# Mutating an antibody Fv against a DUF3892 protein

The target was a DUF3892 domain-containing protein from Bacillota: MDPNKAIIQSVHYGDGGISAVQFQDGRVVDIANAIAMTEAGLIEDVNTGKNREGQKTLRSYPDGDPSNNLSNLPRF

The starting Fv, numbered sequentially along each chain, was: VH: QVQLVQSGAEVKKPGASVKVSCKGSGYDFAFDNIHWVRQAPGQRLEWIGEIFLLVATTKYNQKFKGRVTLTVDISASTAYMELSSLRSEDTAVYYCARALFSPITRTRLDIWGQGTLVTVSS VL: DVVMTQSPLSLPVTPGEPASISCRSSQSLVDSNGDTYLNWYLQKPGQSPQLLIYGASNRDSGVPDRFSGSGSGTDFTLKISRVEAEDVGVYYCMQTIQSQLTFGQGTKVEIK

Here is the predicted structure of the unmutated complex.
Amino acid sequence: MDPNKAIIQSVHYGDGGISAVQFQDGRVVDIANAIAMTEAGLIEDVNTGKNREGQKTLRSYPDGDPSNNLSNLPRF
Amino acid sequence: QVQLVQSGAEVKKPGASVKVSCKGSGYDFAFDNIHWVRQAPGQRLEWIGEIFLLVATTKYNQKFKGRVTLTVDISASTAYMELSSLRSEDTAVYYCARALFSPITRTRLDIWGQGTLVTVSS
Amino acid sequence: DVVMTQSPLSLPVTPGEPASISCRSSQSLVDSNGDTYLNWYLQKPGQSPQLLIYGASNRDSGVPDRFSGSGSGTDFTLKISRVEAEDVGVYYCMQTIQSQLTFGQGTKVEIK
Repeated sequence: MDPNKAIIQSVHYGDGGISAVQFQDGRVVDIANAIAMTEAGLIEDVNTGKNREGQKTLRSYPDGDPSNNLSNLPRF
Repeated sequence: QVQLVQSGAEVKKPGASVKVSCKGSGYDFAFDNIHWVRQAPGQRLEWIGEIFLLVATTKYNQKFKGRVTLTVDISASTAYMELSSLRSEDTAVYYCARALFSPITRTRLDIWGQGTLVTVSS
Repeated sequence: DVVMTQSPLSLPVTPGEPASISCRSSQSLVDSNGDTYLNWYLQKPGQSPQLLIYGASNRDSGVPDRFSGSGSGTDFTLKISRVEAEDVGVYYCMQTIQSQLTFGQGTKVEIK
């Protein structure tokens, strides 16, 4: 494992919300793989949740700082 | 350079299983998505499934659901495809391929293994 | 499933002449952002497939510029401006708009 967890640099939005993420090293994974990485503890500053349809989503960690929200990241 | 080297040809009887290996050489093998594609004699290429190696998440062609299992051994830099309950129709060359992913271009299968012939005959 | 249909299925060519291969999909391969999810592969005799074109029109690294791709929506074309002996083989289009990837039947290009 990388001793420094992956850091999301930017996000891609599709028709159903975030569809992919790009890490600081330039690698891109789709949202399903990003969720699986998050559940394995491999991504900084994010957690998982569920939408109203019960589907897993990627969520910013609840630290009280809105500037850390995924919605504030650059889009690609 | 990333290379994918597959295990050798297999001859199987109907009802048996086969496990094909796909060994990657490269620093970042764990971040790869590996796809499996087969080609029966005279037929088009047919997608079997994919595995994201880092966390072993899989997607399968529904045609093969229940008969195919994709796995990975990260320490050996090796992905595996196991196909069970073999039939003569499963006679094909089986390829592994690395995918480059971007939401702008989606899946690009840019590095392919050399292929593994699996022959199923009575 | 997205059905991919190629024509012609067999294409004999004289060396130095152009070749054109058509691929049609059963549904649009263009997403709401305008990105196109169509790739072309070449399988030379006795070899594994190799990527030629991605995103309908982008050549993969090292692919000669005599190969060009075009098209949008459901209709796509691969052109070889001057066929060389090394270009023989079977050409496949592939859609990647869905997770389940599907390929065309292949177009076998041969020297006359």

All structures and binding effects here are model predictions, not experimental findings.

## The heavy loops on the target's strands and helix

The first step combined heavy Val55Leu and Phe101Trp. Val55, in CDR-H2, had touched target Ala36 and Met37, while Phe101, in CDR-H3, lay on target Val28, Val29 and Asp30. Predicted binding was weaker. Both replacements kept those contacts and tryptophan added target Ala20, but heavy Asp28 stopped packing against target Arg27, perhaps because the extra bulk disturbed the fit.

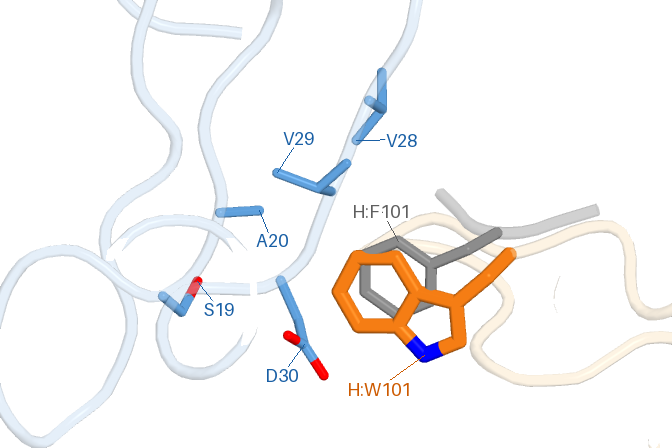
Heavy Phe101Trp, with the old side chain gray, the new one orange, and target Ser19, Ala20, Val28, Val29 and Asp30 blue. Dashes in these pictures mark polar contacts in a single prediction; the description keeps to bonds found in a majority of the models.

Heavy Pro103Ser replaced a CDR-H3 residue nestled against target His12, Ala20 and Phe76. The variant ranked worse. Serine only grazed target Val28, and heavy Phe101 lost target Val29 and Asp30, suggesting that proline both supplied nonpolar surface and braced the loop.

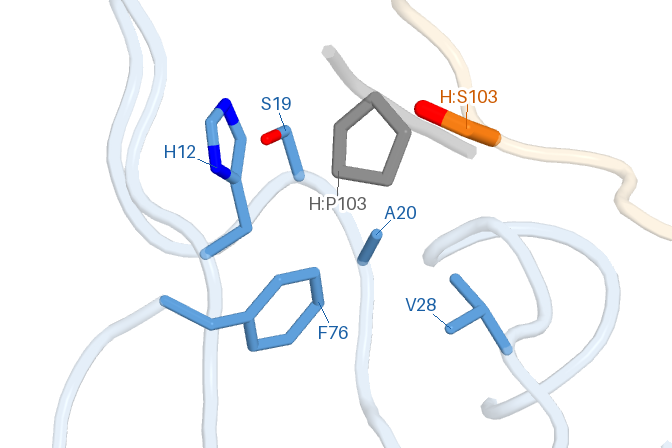
Heavy Pro103Ser with target His12, Ala20, Val28 and Phe76.

Heavy Thr57Asn changed a CDR-H2 residue that hydrogen-bonded to Asn33 on the target helix. Computed binding went up, and this became the parent sequence. Asparagine kept the bond and also touched target Ala36, probably because its amide reached farther. Elsewhere, heavy Phe31 gained target Val29, heavy Phe101 gained target Ala20, and light Asn33 bonded to the backbone of target Tyr13.

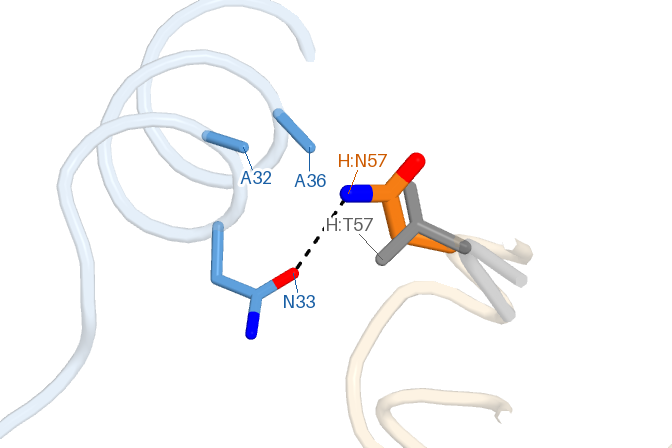
Heavy Thr57Asn beside target Ala32, Asn33 and Ala36.

## Target Arg27 and the neighboring nonpolar surface

The next step paired heavy Asp28Arg with Phe101Leu. Asp28, in CDR-H1, had formed a salt bridge with target Arg27, and Phe101 had covered target Ala20 and Val28 through Asp30. The pair came out far behind in the prediction. Arginine found no stable partner, leucine merely brushed target Val28, the pose moved, and heavy Pro103 lost its contacts. Charge repulsion and the missing ring could both have contributed.

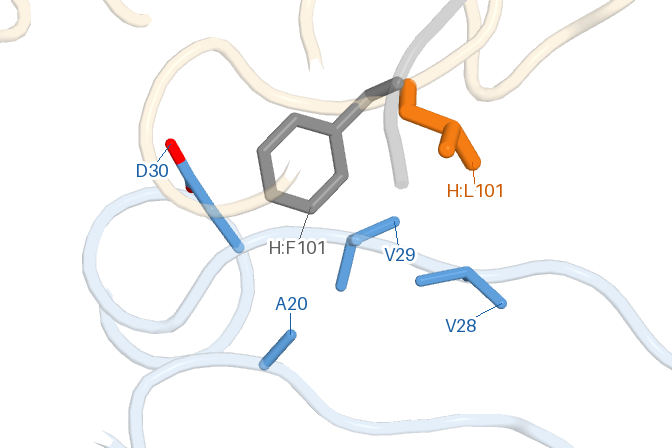
Heavy Phe101Leu with target Ala20, Val28, Val29 and Asp30.

Heavy Phe31Arg exchanged a CDR-H1 ring that rested on target Phe23, Arg27, Val29 and Met37. It was predicted to weaken binding. Arginine formed a salt bridge with target Asp25 but sat near the like-charged Arg27, which lost its bridge to heavy Asp28. The new ion pair apparently could not repay that loss and the missing nonpolar packing.

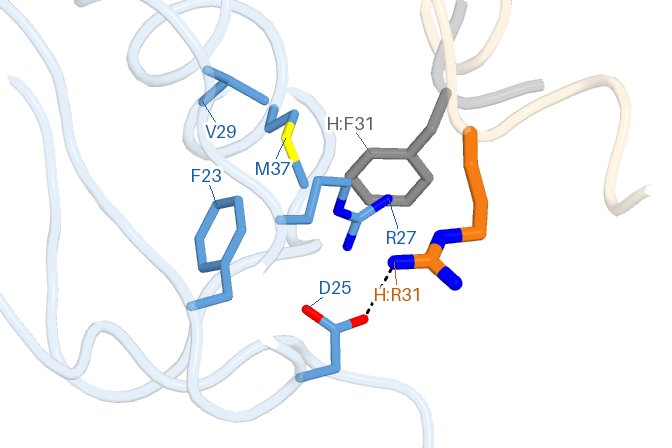
Heavy Phe31Arg among target Phe23, Asp25, Arg27, Val29 and Met37.

Heavy Phe52Trp and Phe101Tyr enlarged two rings, the first in CDR-H2 against target Val29, Asn33 and Met37, the second on the target strands. Computed binding went down sharply. Tryptophan lost target Met37, tyrosine lost target Ala20, and the heavy Asp28 salt bridge broke. Being aromatic was seemingly not enough at one or both sites.

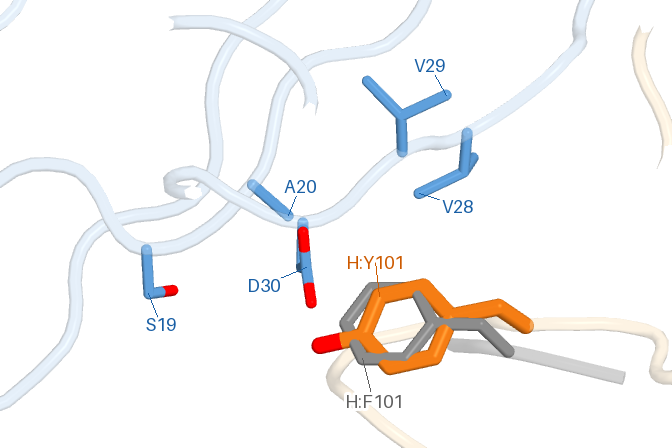
Heavy Phe101Tyr with target Ala20, Val28, Val29 and Asp30.

Heavy Pro103Asn and Ile104Arg altered the proline lying on target His12, Ala20 and Phe76 and its neighbor, which had no lasting contact. This variant ranked worse. Asparagine retained His12 and Phe76, arginine engaged nothing, and target Ala20 lost touch with heavy positions 101 and 103. As with serine, a looser loop was a plausible cause.

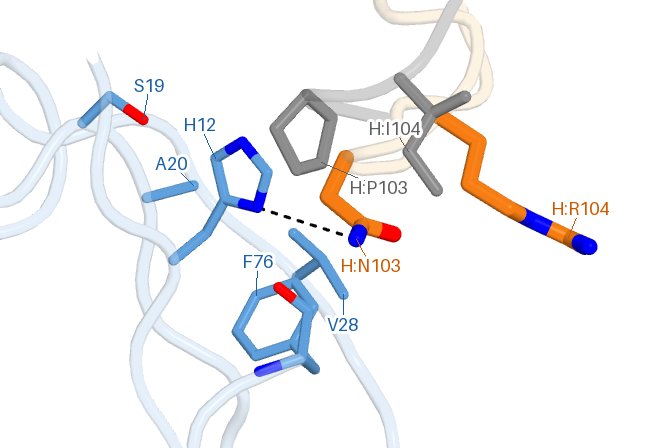
Heavy Pro103Asn and Ile104Arg with target His12, Ala20 and Phe76.

Heavy Phe52Arg put a charge where the ring had met target Val29, Asn33 and Met37. Predicted binding was much weaker. No reliable pose emerged, so contacts could not be read, but burying a charge against valine and methionine is generally costly.

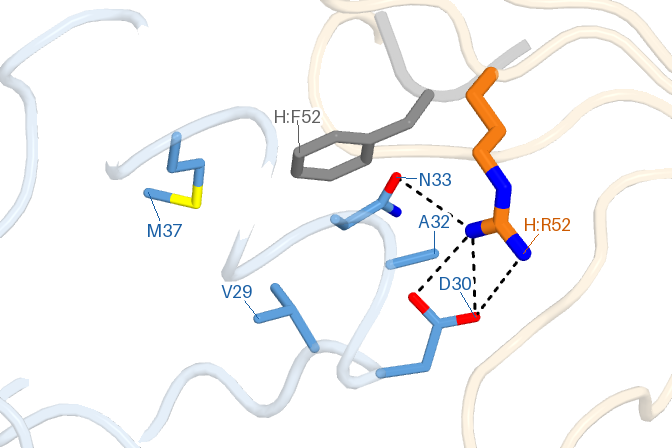
Heavy Phe52Arg with target Val29, Asn33 and Met37.

Heavy Asp28Ala and Phe31Asp replaced the salt-bridge partner of target Arg27 and the ring spanning target Phe23, Arg27, Val29 and Met37. The combination came out behind in the prediction. Alanine held no contact and the new aspartate only skimmed Arg27, so moving the acid along the loop appeared to replace neither interaction.

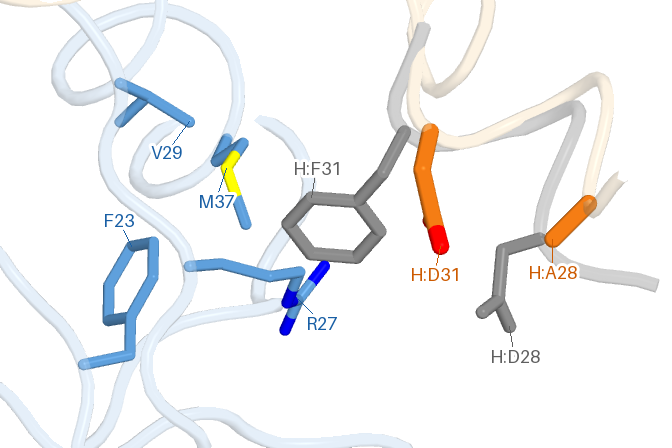
Heavy Phe31Asp and Asp28Ala with target Phe23, Arg27, Val29 and Met37.

Heavy Asp28Trp and Val55Met enlarged the residue paired with target Arg27 and the one touching target Ala36 and Met37. The variant ranked far worse. It could not be placed on the target with confidence, leaving lost charge pairing and crowding as possible explanations only.

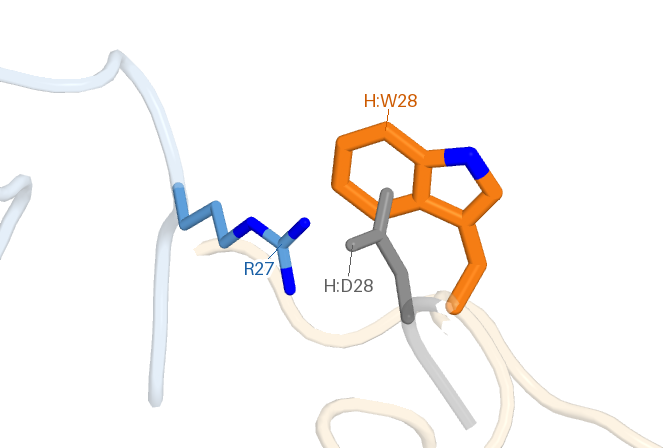
Heavy Asp28Trp near target Arg27, with the variant laid onto the parent's pose.

## CDR-H1 and CDR-H2 around target Asn33 and Met37

Heavy Asp32His in CDR-H1 and Leu53Pro in CDR-H2 changed residues with no persistent target contact. Together they were predicted to strengthen binding, and both entered the parent sequence. Neither new residue engaged the target. However, heavy Asn33 gained a hydrogen bond to target Asn33 and light Ser32 a backbone hydrogen bond with target Asp15, while heavy Phe52 lost target Val29. The benefit was presumably indirect, through loop shape, and could not be assigned to either mutation.

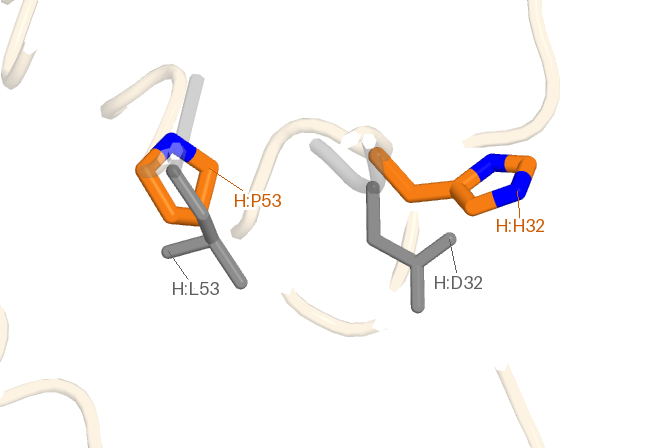
Heavy Asp32His and Leu53Pro, with no target residue near enough to draw.

Heavy Phe31Gln and Phe52Leu removed two rings, the first then on target Phe23, Arg27 and Val29, the second on target Asn33 and Met37. Computed binding went down steeply. Glutamine hydrogen-bonded to and touched only Arg27, leucine kept only Asn33, and the heavy Asp28 salt bridge disappeared. Uncovering the nonpolar patch probably cost more than the new bond returned.

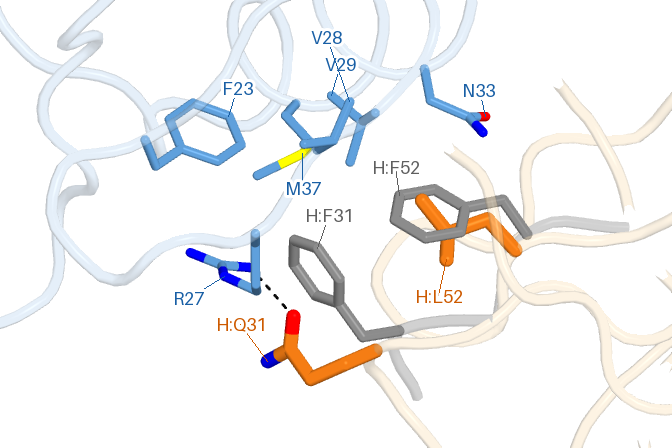
Heavy Phe31Gln and Phe52Leu with target Phe23, Arg27, Val29, Asn33 and Met37.

Heavy Phe31Trp enlarged the ring on target Phe23, Arg27 and Val29, while heavy Arg106Gly removed a CDR-H3 side chain that had no stable contact. The variant came out ahead in the prediction and became the parent sequence. Tryptophan kept those partners and reached target Met37, whereas glycine engaged nothing. A broader ring may have covered the patch better, though the glycine could also have helped by changing loop charge or flexibility.

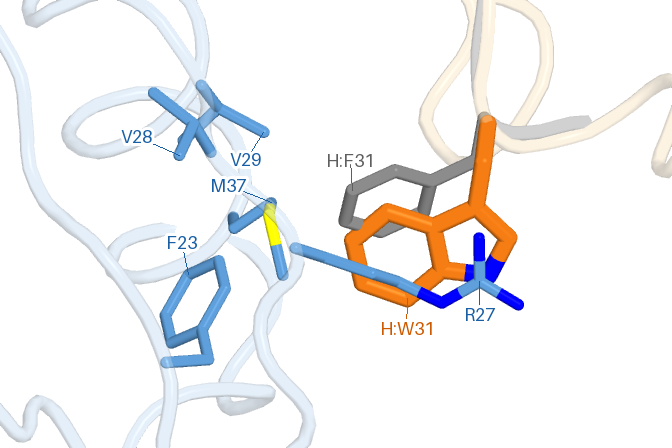
Heavy Phe31Trp among target Phe23, Arg27, Val29 and Met37.

The following step joined heavy Phe52Val, at the ring on target Asn33 and Met37, with light Asp31Thr, at a CDR-L1 acid near the like-charged target Asp15. Predicted binding was far weaker. Valine scarcely reached target Asn33, which lost its hydrogen bonds to heavy Asn33 and Asn57, and threonine had no lasting partner. Any relief of repulsion was apparently outweighed by these losses.

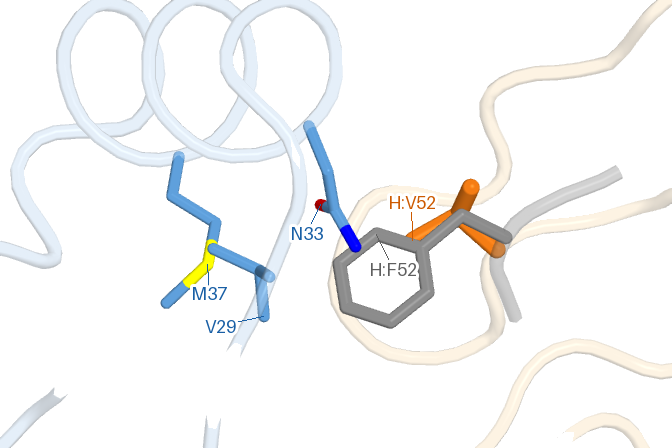
Heavy Phe52Val with target Val29, Asn33 and Met37.

Heavy Val55Tyr placed a ring where valine had touched target Ala36 and Met37. It ranked much worse. Tyrosine kept Met37 but traded Ala36 for target Leu42, which heavy Leu54 no longer touched. It likely displaced its neighbor, consistent with a site suited to a small side chain.

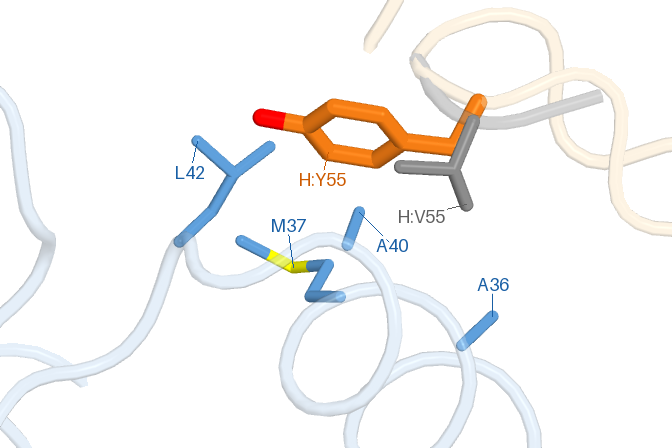
Heavy Val55Tyr beside target Ala36, Met37, Ala40 and Leu42.

Heavy Trp31Phe and Asn57Thr restored two starting residues. Tryptophan had covered target Phe23, Arg27, Val29 and Met37, and asparagine had bonded to target Asn33 and touched Ala36. Computed binding went down, so the parent sequence stayed. Phenylalanine touched the same residues, but threonine kept only Ala36, and heavy Val55 lost target Met37. The missing hydrogen bond, the smaller ring or both may have been responsible.

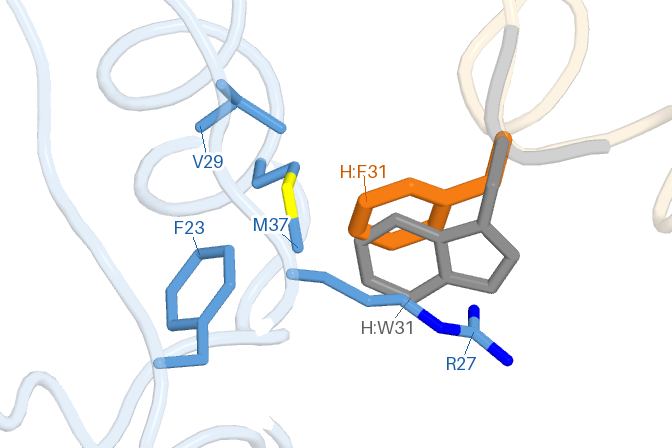
Heavy Trp31Phe with target Phe23, Arg27, Val29 and Met37.

## The whole interface

The best design carried heavy Phe31Trp, Asp32His, Leu53Pro, Thr57Asn and Arg106Gly. It ranked far better than the start and had a confidently predicted interface.

Its sequence was: VH: QVQLVQSGAEVKKPGASVKVSCKGSGYDFAWHNIHWVRQAPGQRLEWIGEIFPLVANTKYNQKFKGRVTLTVDISASTAYMELSSLRSEDTAVYYCARALFSPITGTRLDIWGQGTLVTVSS VL: DVVMTQSPLSLPVTPGEPASISCRSSQSLVDSNGDTYLNWYLQKPGQSPQLLIYGASNRDSGVPDRFSGSGSGTDFTLKISRVEAEDVGVYYCMQTIQSQLTFGQGTKVEIK

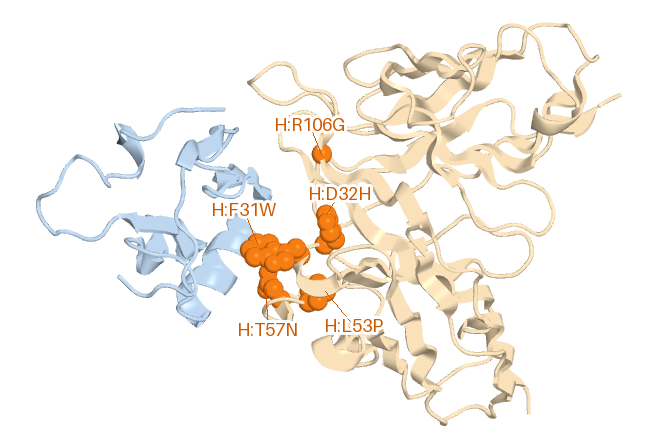
The final complex, with the target pale blue, the binder pale orange and the side chains that differ from the start as orange spheres.

The predictions favored closely fitted nonpolar side chains on the heavy loops: tryptophan or phenylalanine at 31 over target Phe23, Val29 and Met37, phenylalanine at 52 against the helix, and phenylalanine at 101 along the strands. Heavy Leu54 and a small Val55 covered the area around target Met37, while heavy Pro103 fitted against target His12, Ala20 and Phe76.

Around this core, they favored an acid at heavy 28 for target Arg27 and asparagine at heavy 57 for target Asn33, with light Ser32 and Asn33 adding hydrogen bonds to target His12, Tyr13 and Asp15. They disfavored variants with charged or polar residues at heavy 31, replacements for heavy Asp28, Phe52, Phe101 or Pro103, or extra bulk at heavy 55, although positions 28 and 101 were only ever changed alongside another mutation.